# Nanobody substitutions at the surface of a DUF1127 protein

The nanobody described here covers a mostly helical surface of a DUF1127 domain-containing protein from Rhodobacterales, where aliphatic side chains lie among threonines and acidic residues. All structures and outcomes are computed predictions, and none has been tested experimentally.

Target sequence: MTYANDIRSAAPASSASFGGLFKSLAERFARYKVYRETVLELSGLTDRDLADLGMSRASINAVAYEAAYGK

Starting nanobody: QVQLQESGGGLVQAGGSLRLSCAASGTDLSDRLTGWYRQAPGKQREWVAGILRSGVTLYADFVKGRFTISRDNAKNTVFLQMNSLKPEDTAVYYCNRASRGGGYERDPWGKGTQVTVSS

Predicted structure:
């Protein structure tokens, strides 16, 4: 048995919350990806470069979190 | 060999806007974090904003949403759009790239571009 109804966006009204959940999960993954990429790039900097940015290695995760989630 | 040239500074009244440019030759600005820094007379140079290789942007806390860093890879240029300027933003602005990891040296600082904000 084949269900082909999703493509038409005339999907059952009950799927409205499902579509919102899927978009919410996609946004969470995208923000996590920004977080991970930022951690990786900042971790590759020298201590001098981090100090020039007003950071230490201890602050990298906090800075990356703000970049990804703080808007 | 590597040359970064800042431009776009000037005299502006408080509340005004300026757009700074950092043009590079001898290197690709998308290879490393590129940052804007500023130095007021009698103060140490301080970081203002940065753009990562990935395009993610970072800002010092004092920016408070007033400045926006961006990069145009086709022009090999990084910009700093400065809005809502205050007299305390008066400084010489410089661009530079972070060193590569593993102890590589940083590019020499350029002459910078003067930003003067009058009340």

Numbering runs sequentially along each chain and follows no antibody scheme. In the starting model, binder L33 (CDR1) and W47 (framework) rest against target L53. In CDR2, L52 lies on target T38 and E41, R53 pairs with target E41, and L58 meets target V63. In CDR3, A98, S99 and R106 gather around target D49, and R106 also reaches target D52.

Each variant is built on and compared with the reference, meaning the best design so far, which at first is the starting nanobody.

## S54T/V56W/S99Y

The triple substitution S54T/V56W/S99Y is predicted to be damaging and is not kept. In the reference, binder S54 only grazes target E37 and E41, V56 grazes target V34, T38 and A67, and S99 hydrogen-bonds to target D49. The variant cannot be placed reliably on the target. Aromatic bulk or loss of the serine could be responsible, but the effects cannot be separated.

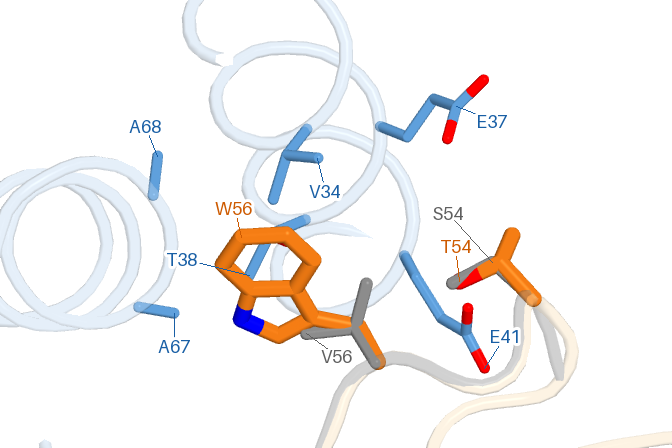
V56W and S54T, with the variant laid onto the earlier pose, showing old side chains in gray, new ones in orange and target V34, E37, T38, E41, A67 and A68 in blue. Here and below, any dashes link polar atoms that lie close in one sampled model; some don't hold up in repeat predictions, and the text doesn't count them.

## S99N

Predicted affinity is lower with S99N, so serine stays. This CDR3 position keeps its backbone hydrogen bond to target D49 but loses the one made by its side chain. Asparagine can also donate hydrogen bonds, which suggests that the short reach and geometry of the serine hydroxyl suit this carboxylate.

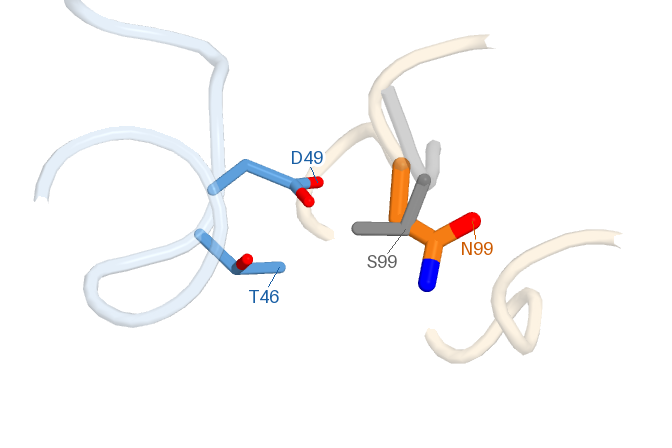
S99N beside target T46 and D49.

## V56T/R100G

V56T/R100G is predicted to be advantageous and becomes the reference. In CDR2, threonine is close to valine in size and keeps the same faint contact with target V34, T38 and A67. In CDR3, R100 only brushes target T46, whereas G100 forms a backbone hydrogen bond to target D49. Glycine's flexibility may let the loop turn toward the aspartate, although neither substitution is tested alone.

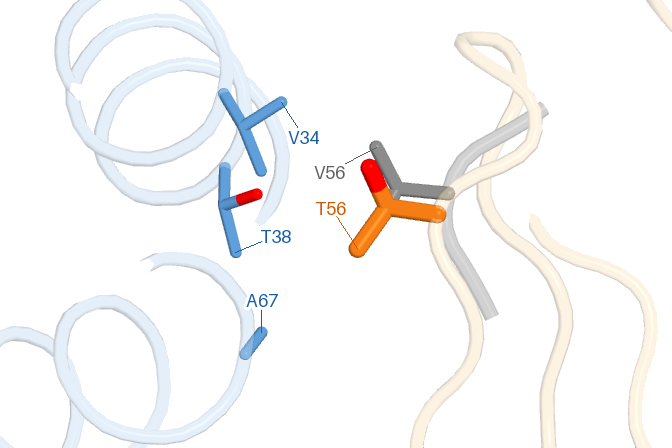
V56T with target V34, T38 and A67.

## T56Y

With T56Y, predicted affinity is much lower, and the reference keeps threonine. Binder T56 sits just within reach of target V34, T38 and A67, while the tyrosine variant has no dependable binding pose. A light contact need not mean spare room, and an aromatic ring is probably too large here.

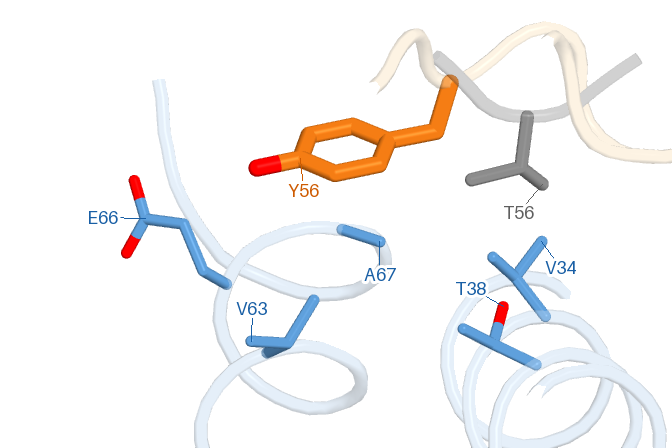
T56Y near target V34, T38, V63, E66 and A67.

## R53Y

The CDR2 substitution R53Y is predicted to be damaging and is dropped. Arginine lies against target E41 and holds it through a salt bridge and a backbone hydrogen bond. Tyrosine retains only the packing. Neighboring binder S54 picks up backbone and side-chain hydrogen bonds to E41, but these neutral interactions apparently do not make up for the charge pair.

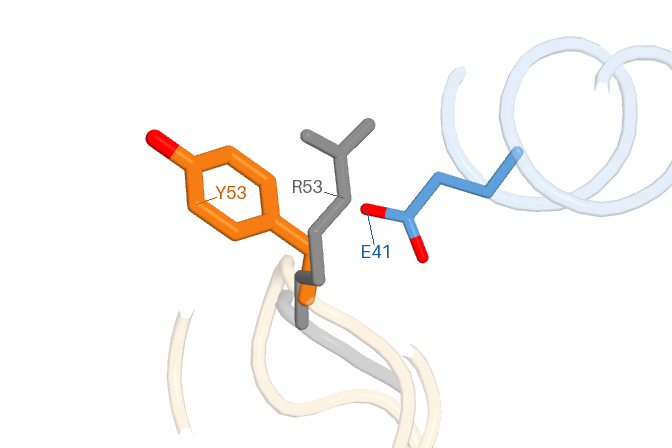
R53Y next to target E41.

## L52F

L52F lowers predicted affinity sharply, so leucine remains. In the reference, this CDR2 side chain fits against target T38 and E41, and with phenylalanine the placement of the nanobody becomes uncertain. Both residues are hydrophobic, so the likely problem is shape, with a broad, rigid ring failing to sit against the helix as leucine does.

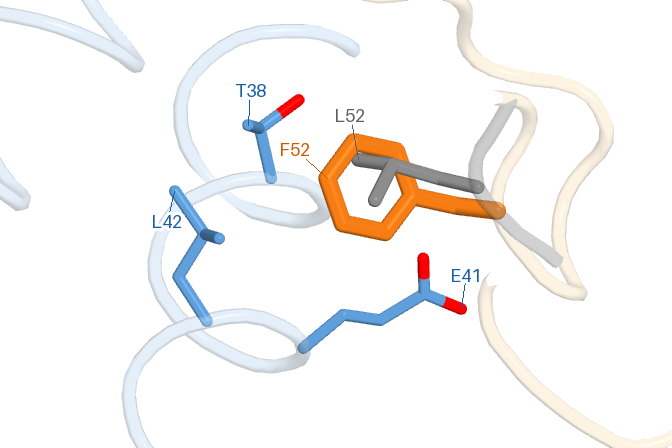
L52F with target T38, E41 and L42.

## G100D/G101N/R106L

Changing CDR3 by G100D/G101N/R106L is predicted to be severely damaging, and the reference stands. Before the change, binder G100 hydrogen-bonds through its backbone to target D49, G101 makes a main-chain hydrogen bond with target G44, and R106 forms salt bridges with target D49 and D52. No trustworthy pose emerges afterward. Adding a carboxylate and removing a positive charge near these aspartates is plausibly unfavorable, as is losing flexible glycines, but the share of each is unknown.

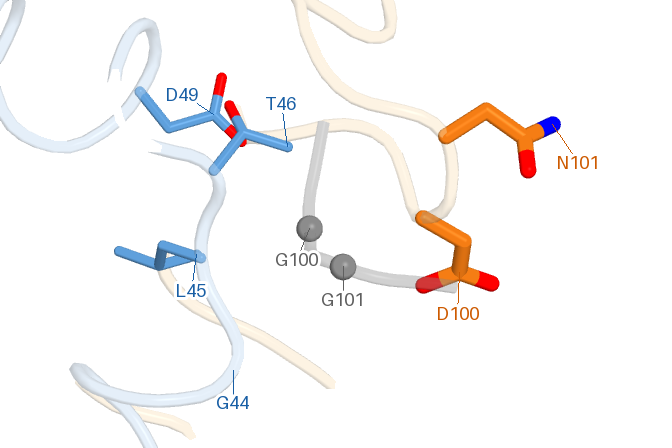
G100D and G101N alongside target G44, L45, T46 and D49.

## L58D

Predicted affinity is far lower for L58D, which is discarded. The CDR2 leucine makes a hydrophobic contact with target V63, and the aspartate variant cannot be positioned with confidence. Aspartate is shorter and costly to remove from water, so it is probably a poor partner for this nonpolar patch.

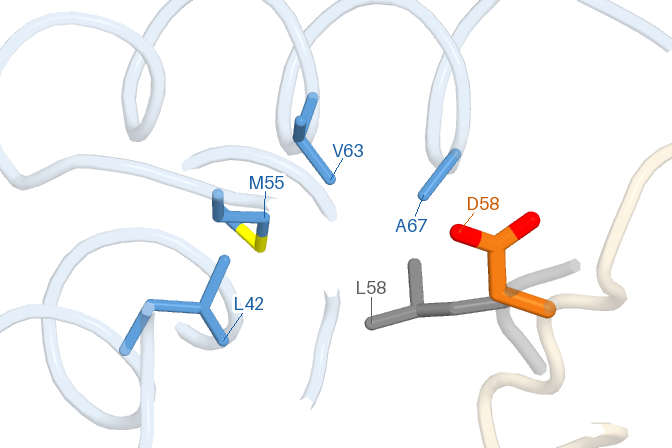
L58D among target L42, M55, V63 and A67.

## L33G

L33G, in CDR1, is predicted to be highly damaging and is not carried forward. Binder L33 rests on target L53, as does binder W47. With glycine, the complex has no well-defined arrangement. Removing the side chain presumably leaves a gap in this hydrophobic contact and may also loosen the binder's backbone.

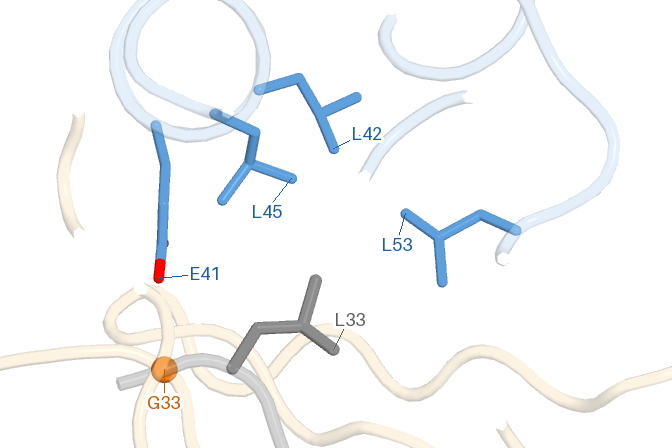
L33G with target E41, L42, L45 and L53.

## G102P

Predicted affinity is higher with G102P, making this variant the reference. Binder G102 has no lasting contact with the target, while proline settles against target T46. The backbone hydrogen bond from binder G100 to target D49 disappears, so it seems dispensable in this setting. The gain may come from the new packing, from proline stiffening CDR3, or from both.

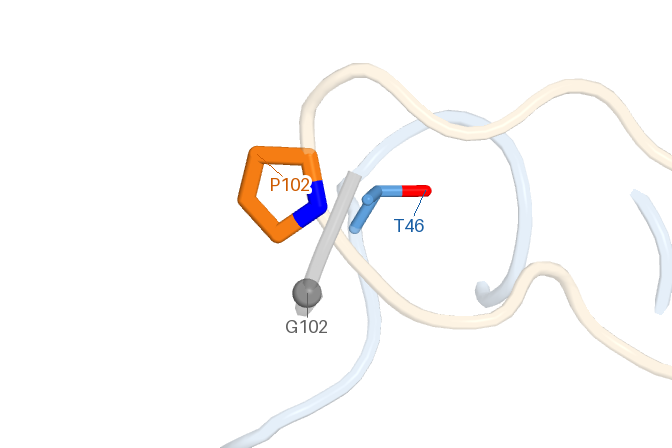
G102P beside target T46, with the old binder laid onto the new pose.

## A98V/R106P

The CDR3 pair A98V/R106P is predicted to be damaging and is set aside. Valine extends the contact at position 98 from target D49 to L45 and L53 as well. Proline, however, gives up the arginine's salt bridges to target D49 and D52 and makes no stable contact of its own. Elsewhere, binder S99 loses its backbone hydrogen bond to D49, G100 regains one, and P102 leaves target T46. The lost charge pairing is a reasonable suspect, though it is not isolated.

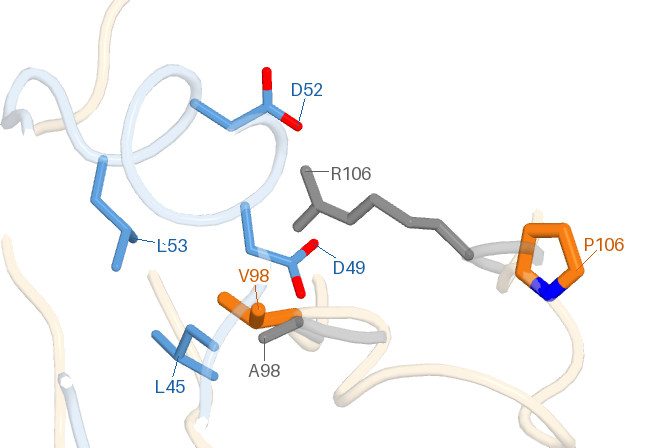
A98V and R106P with target L45, D49, D52 and L53.

## L58I

L58I is predicted to be tolerated, with about the same modelled affinity, and the reference is unchanged. In the current reference, binder L58 touches target L42 and V63, whereas isoleucine keeps only V63. Either branched aliphatic side chain appears to serve, and the L42 contact does not seem essential.

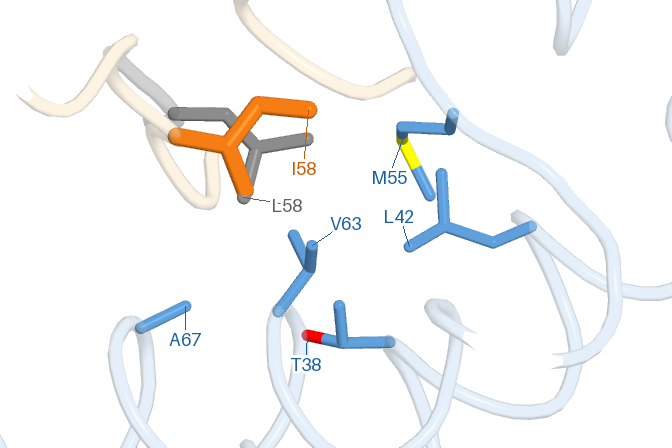
L58I amid target T38, L42, M55, V63 and A67.

## A98V/G101P

A98V/G101P gives lower predicted affinity and is not adopted. Binder V98 keeps the alanine's contact with target D49 and adds target L53. Binder G101 now only skims target T46, and proline there has no persistent contact. These small changes do not explain the result. One possibility is that a proline directly before P102 restricts CDR3 too much.

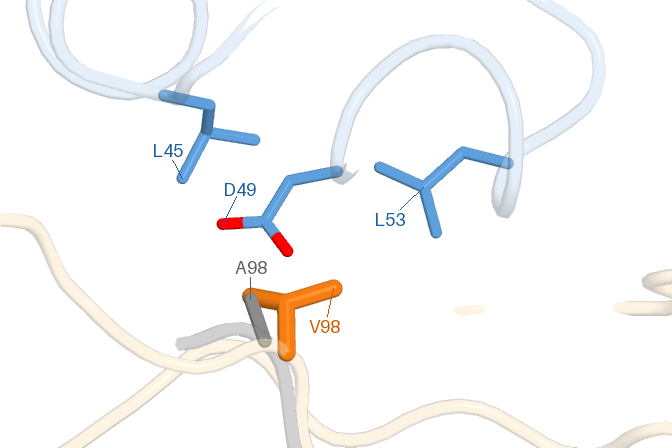
A98V with target L45, D49 and L53.

## L58I/A98V/R106P

Combined as L58I/A98V/R106P, these substitutions are predicted to be damaging, leaving the reference as it is. Binder I58 holds target V63 but not L42, and V98 spreads across target L45, D49 and L53. P106 again forfeits the salt bridges to target D49 and D52, while backbone hydrogen bonding to D49 shifts from binder S99 to G100. The pattern resembles A98V/R106P, and adding L58I does not rescue that pair.

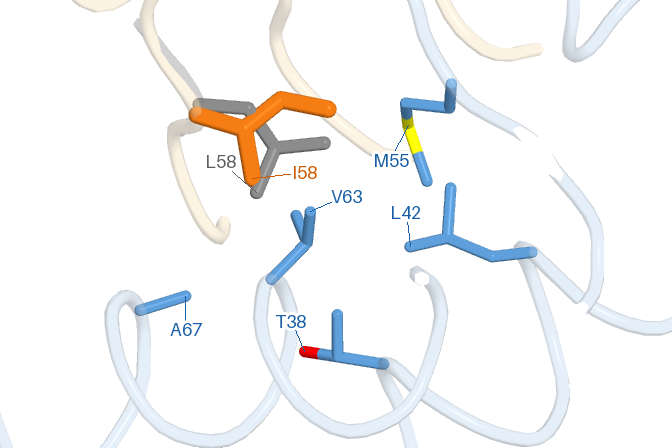
The L58I substitution of this variant, with target T38, L42, M55, V63 and A67.

## S99A

For S99A, predicted affinity is lower, and serine is retained. Alanine preserves the backbone hydrogen bond to target D49 but has no hydroxyl for the side-chain bond. Binder G100 gains a backbone bond to D49, and P102 loses touch with target T46. Taken with S99N, this points to the serine hydroxyl, since a larger and a smaller replacement both lose its bond and both fare worse.

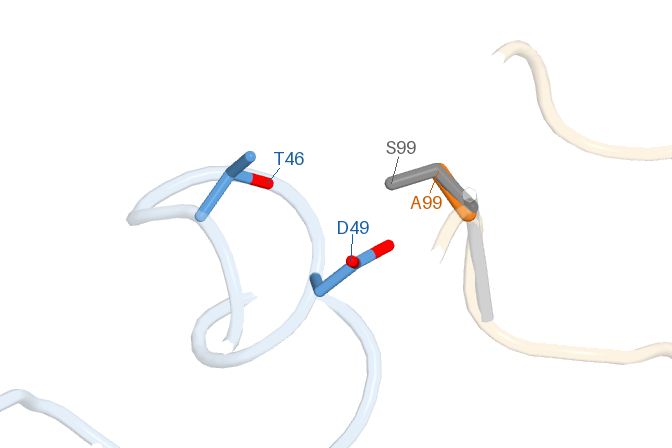
S99A next to target T46 and D49.

## L58I/A98V/Y104E

L58I/A98V/Y104E is predicted to be advantageous, and all three substitutions enter the reference. Binder I58 stays on target V63 while leaving L42, and V98 adds target L45 to the contact with D49. At CDR3 position 104, neither tyrosine nor glutamate engages the target consistently.

The contacts do not settle the source of the gain. L58I alone is neutral, and the other variants containing A98V, each also carrying a new proline, fare worse. Valine may help when the rest of the loop is compatible, or E104 may act indirectly.

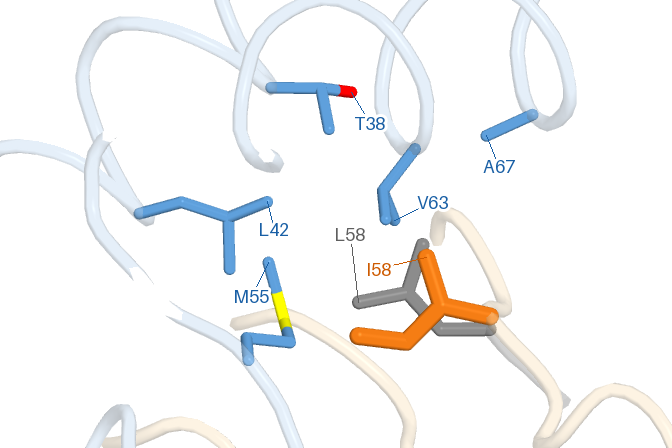
L58I as modelled in L58I/A98V/Y104E, near target T38, L42, M55, V63 and A67.

## L33F/L52Q

Predicted affinity is much lower with L33F/L52Q, so both leucines stay. Binder F33 still lies on target L53, and Q52 keeps the contacts with target T38 and E41 while adding a hydrogen bond to T38. Binder Y37 also reaches target L53, T56 meets target V34, and R106 gains a salt bridge to target D49. Against this, binder I58 parts from target V63 and P102 from target T46. The interface seems to shift into a poorer fit despite the new contacts, and either substitution could be the cause.

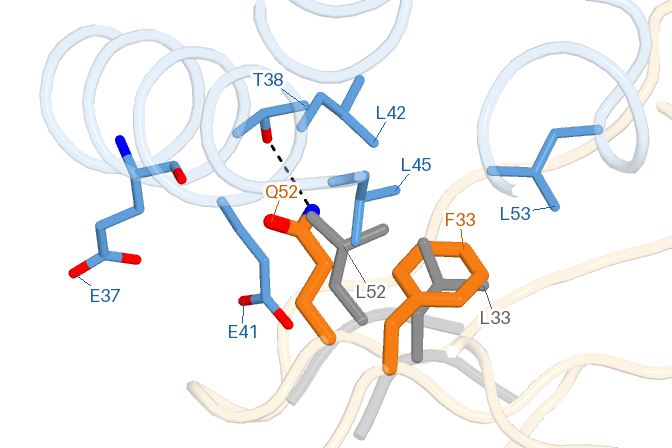
L52Q and L33F with target E37, T38, E41, L42, L45 and L53.

## I58M

I58M is predicted to be strongly damaging, and isoleucine is kept. Methionine contacts target L42 in place of V63, and over in CDR3, binder S99 loses its backbone hydrogen bond to target D49. Hydrophobicity alone appears insufficient at position 58. Leucine and isoleucine are both branched and both meet V63, which the flexible, unbranched methionine does not.

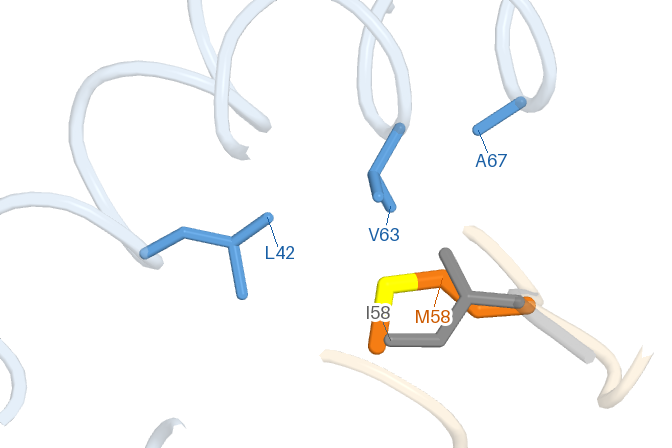
I58M beside target L42, V63 and A67.

## The resulting design

The best design overall is the reference established by L58I/A98V/Y104E. It differs from the start by V56T/L58I/A98V/R100G/G102P/Y104E, its predicted affinity is far higher, and its interface is modelled with confidence.

Final nanobody: QVQLQESGGGLVQAGGSLRLSCAASGTDLSDRLTGWYRQAPGKQREWVAGILRSGTTIYADFVKGRFTISRDNAKNTVFLQMNSLKPEDTAVYYCNRVSGGPGEERDPWGKGTQVTVSS

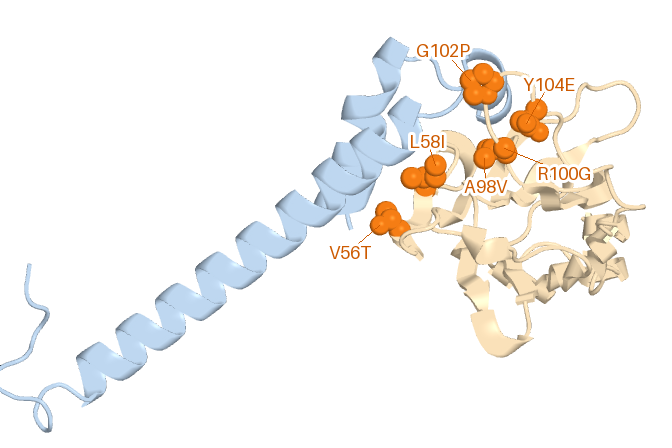
The whole final complex, with the target in pale blue, the binder in pale orange and side chains that differ from the start as orange spheres.

## What this target wants from a binder

The predictions favor branched aliphatic side chains against the target's helices: binder L33 on target L53, binder L52 on target T38 and E41, and leucine or isoleucine at binder position 58 on target V63. Framework W47 also meets target L53 but is never varied. In CDR3, proline at 102 is favored against target T46, and valine at 98 fits against target L45 and D49, though its separate value is unknown.

At the acidic residues, the predictions favor positive charge and well-placed hydrogen-bond donors. Binder R53 pairs with target E41, S99 bonds to target D49 through both backbone and hydroxyl, and R106 pairs with target D52 and sometimes D49. Every variant lacking R106 fares worse, although each also carries other substitutions.

The changes to avoid in the binder, on these predictions, are aromatic rings at 52, 53 or 56, glycine at 33, aspartate or methionine at 58, and replacement of S99. Proline needs judging site by site, since it helps at 102 while the combinations placing it at 101 or 106 have lower predicted affinity.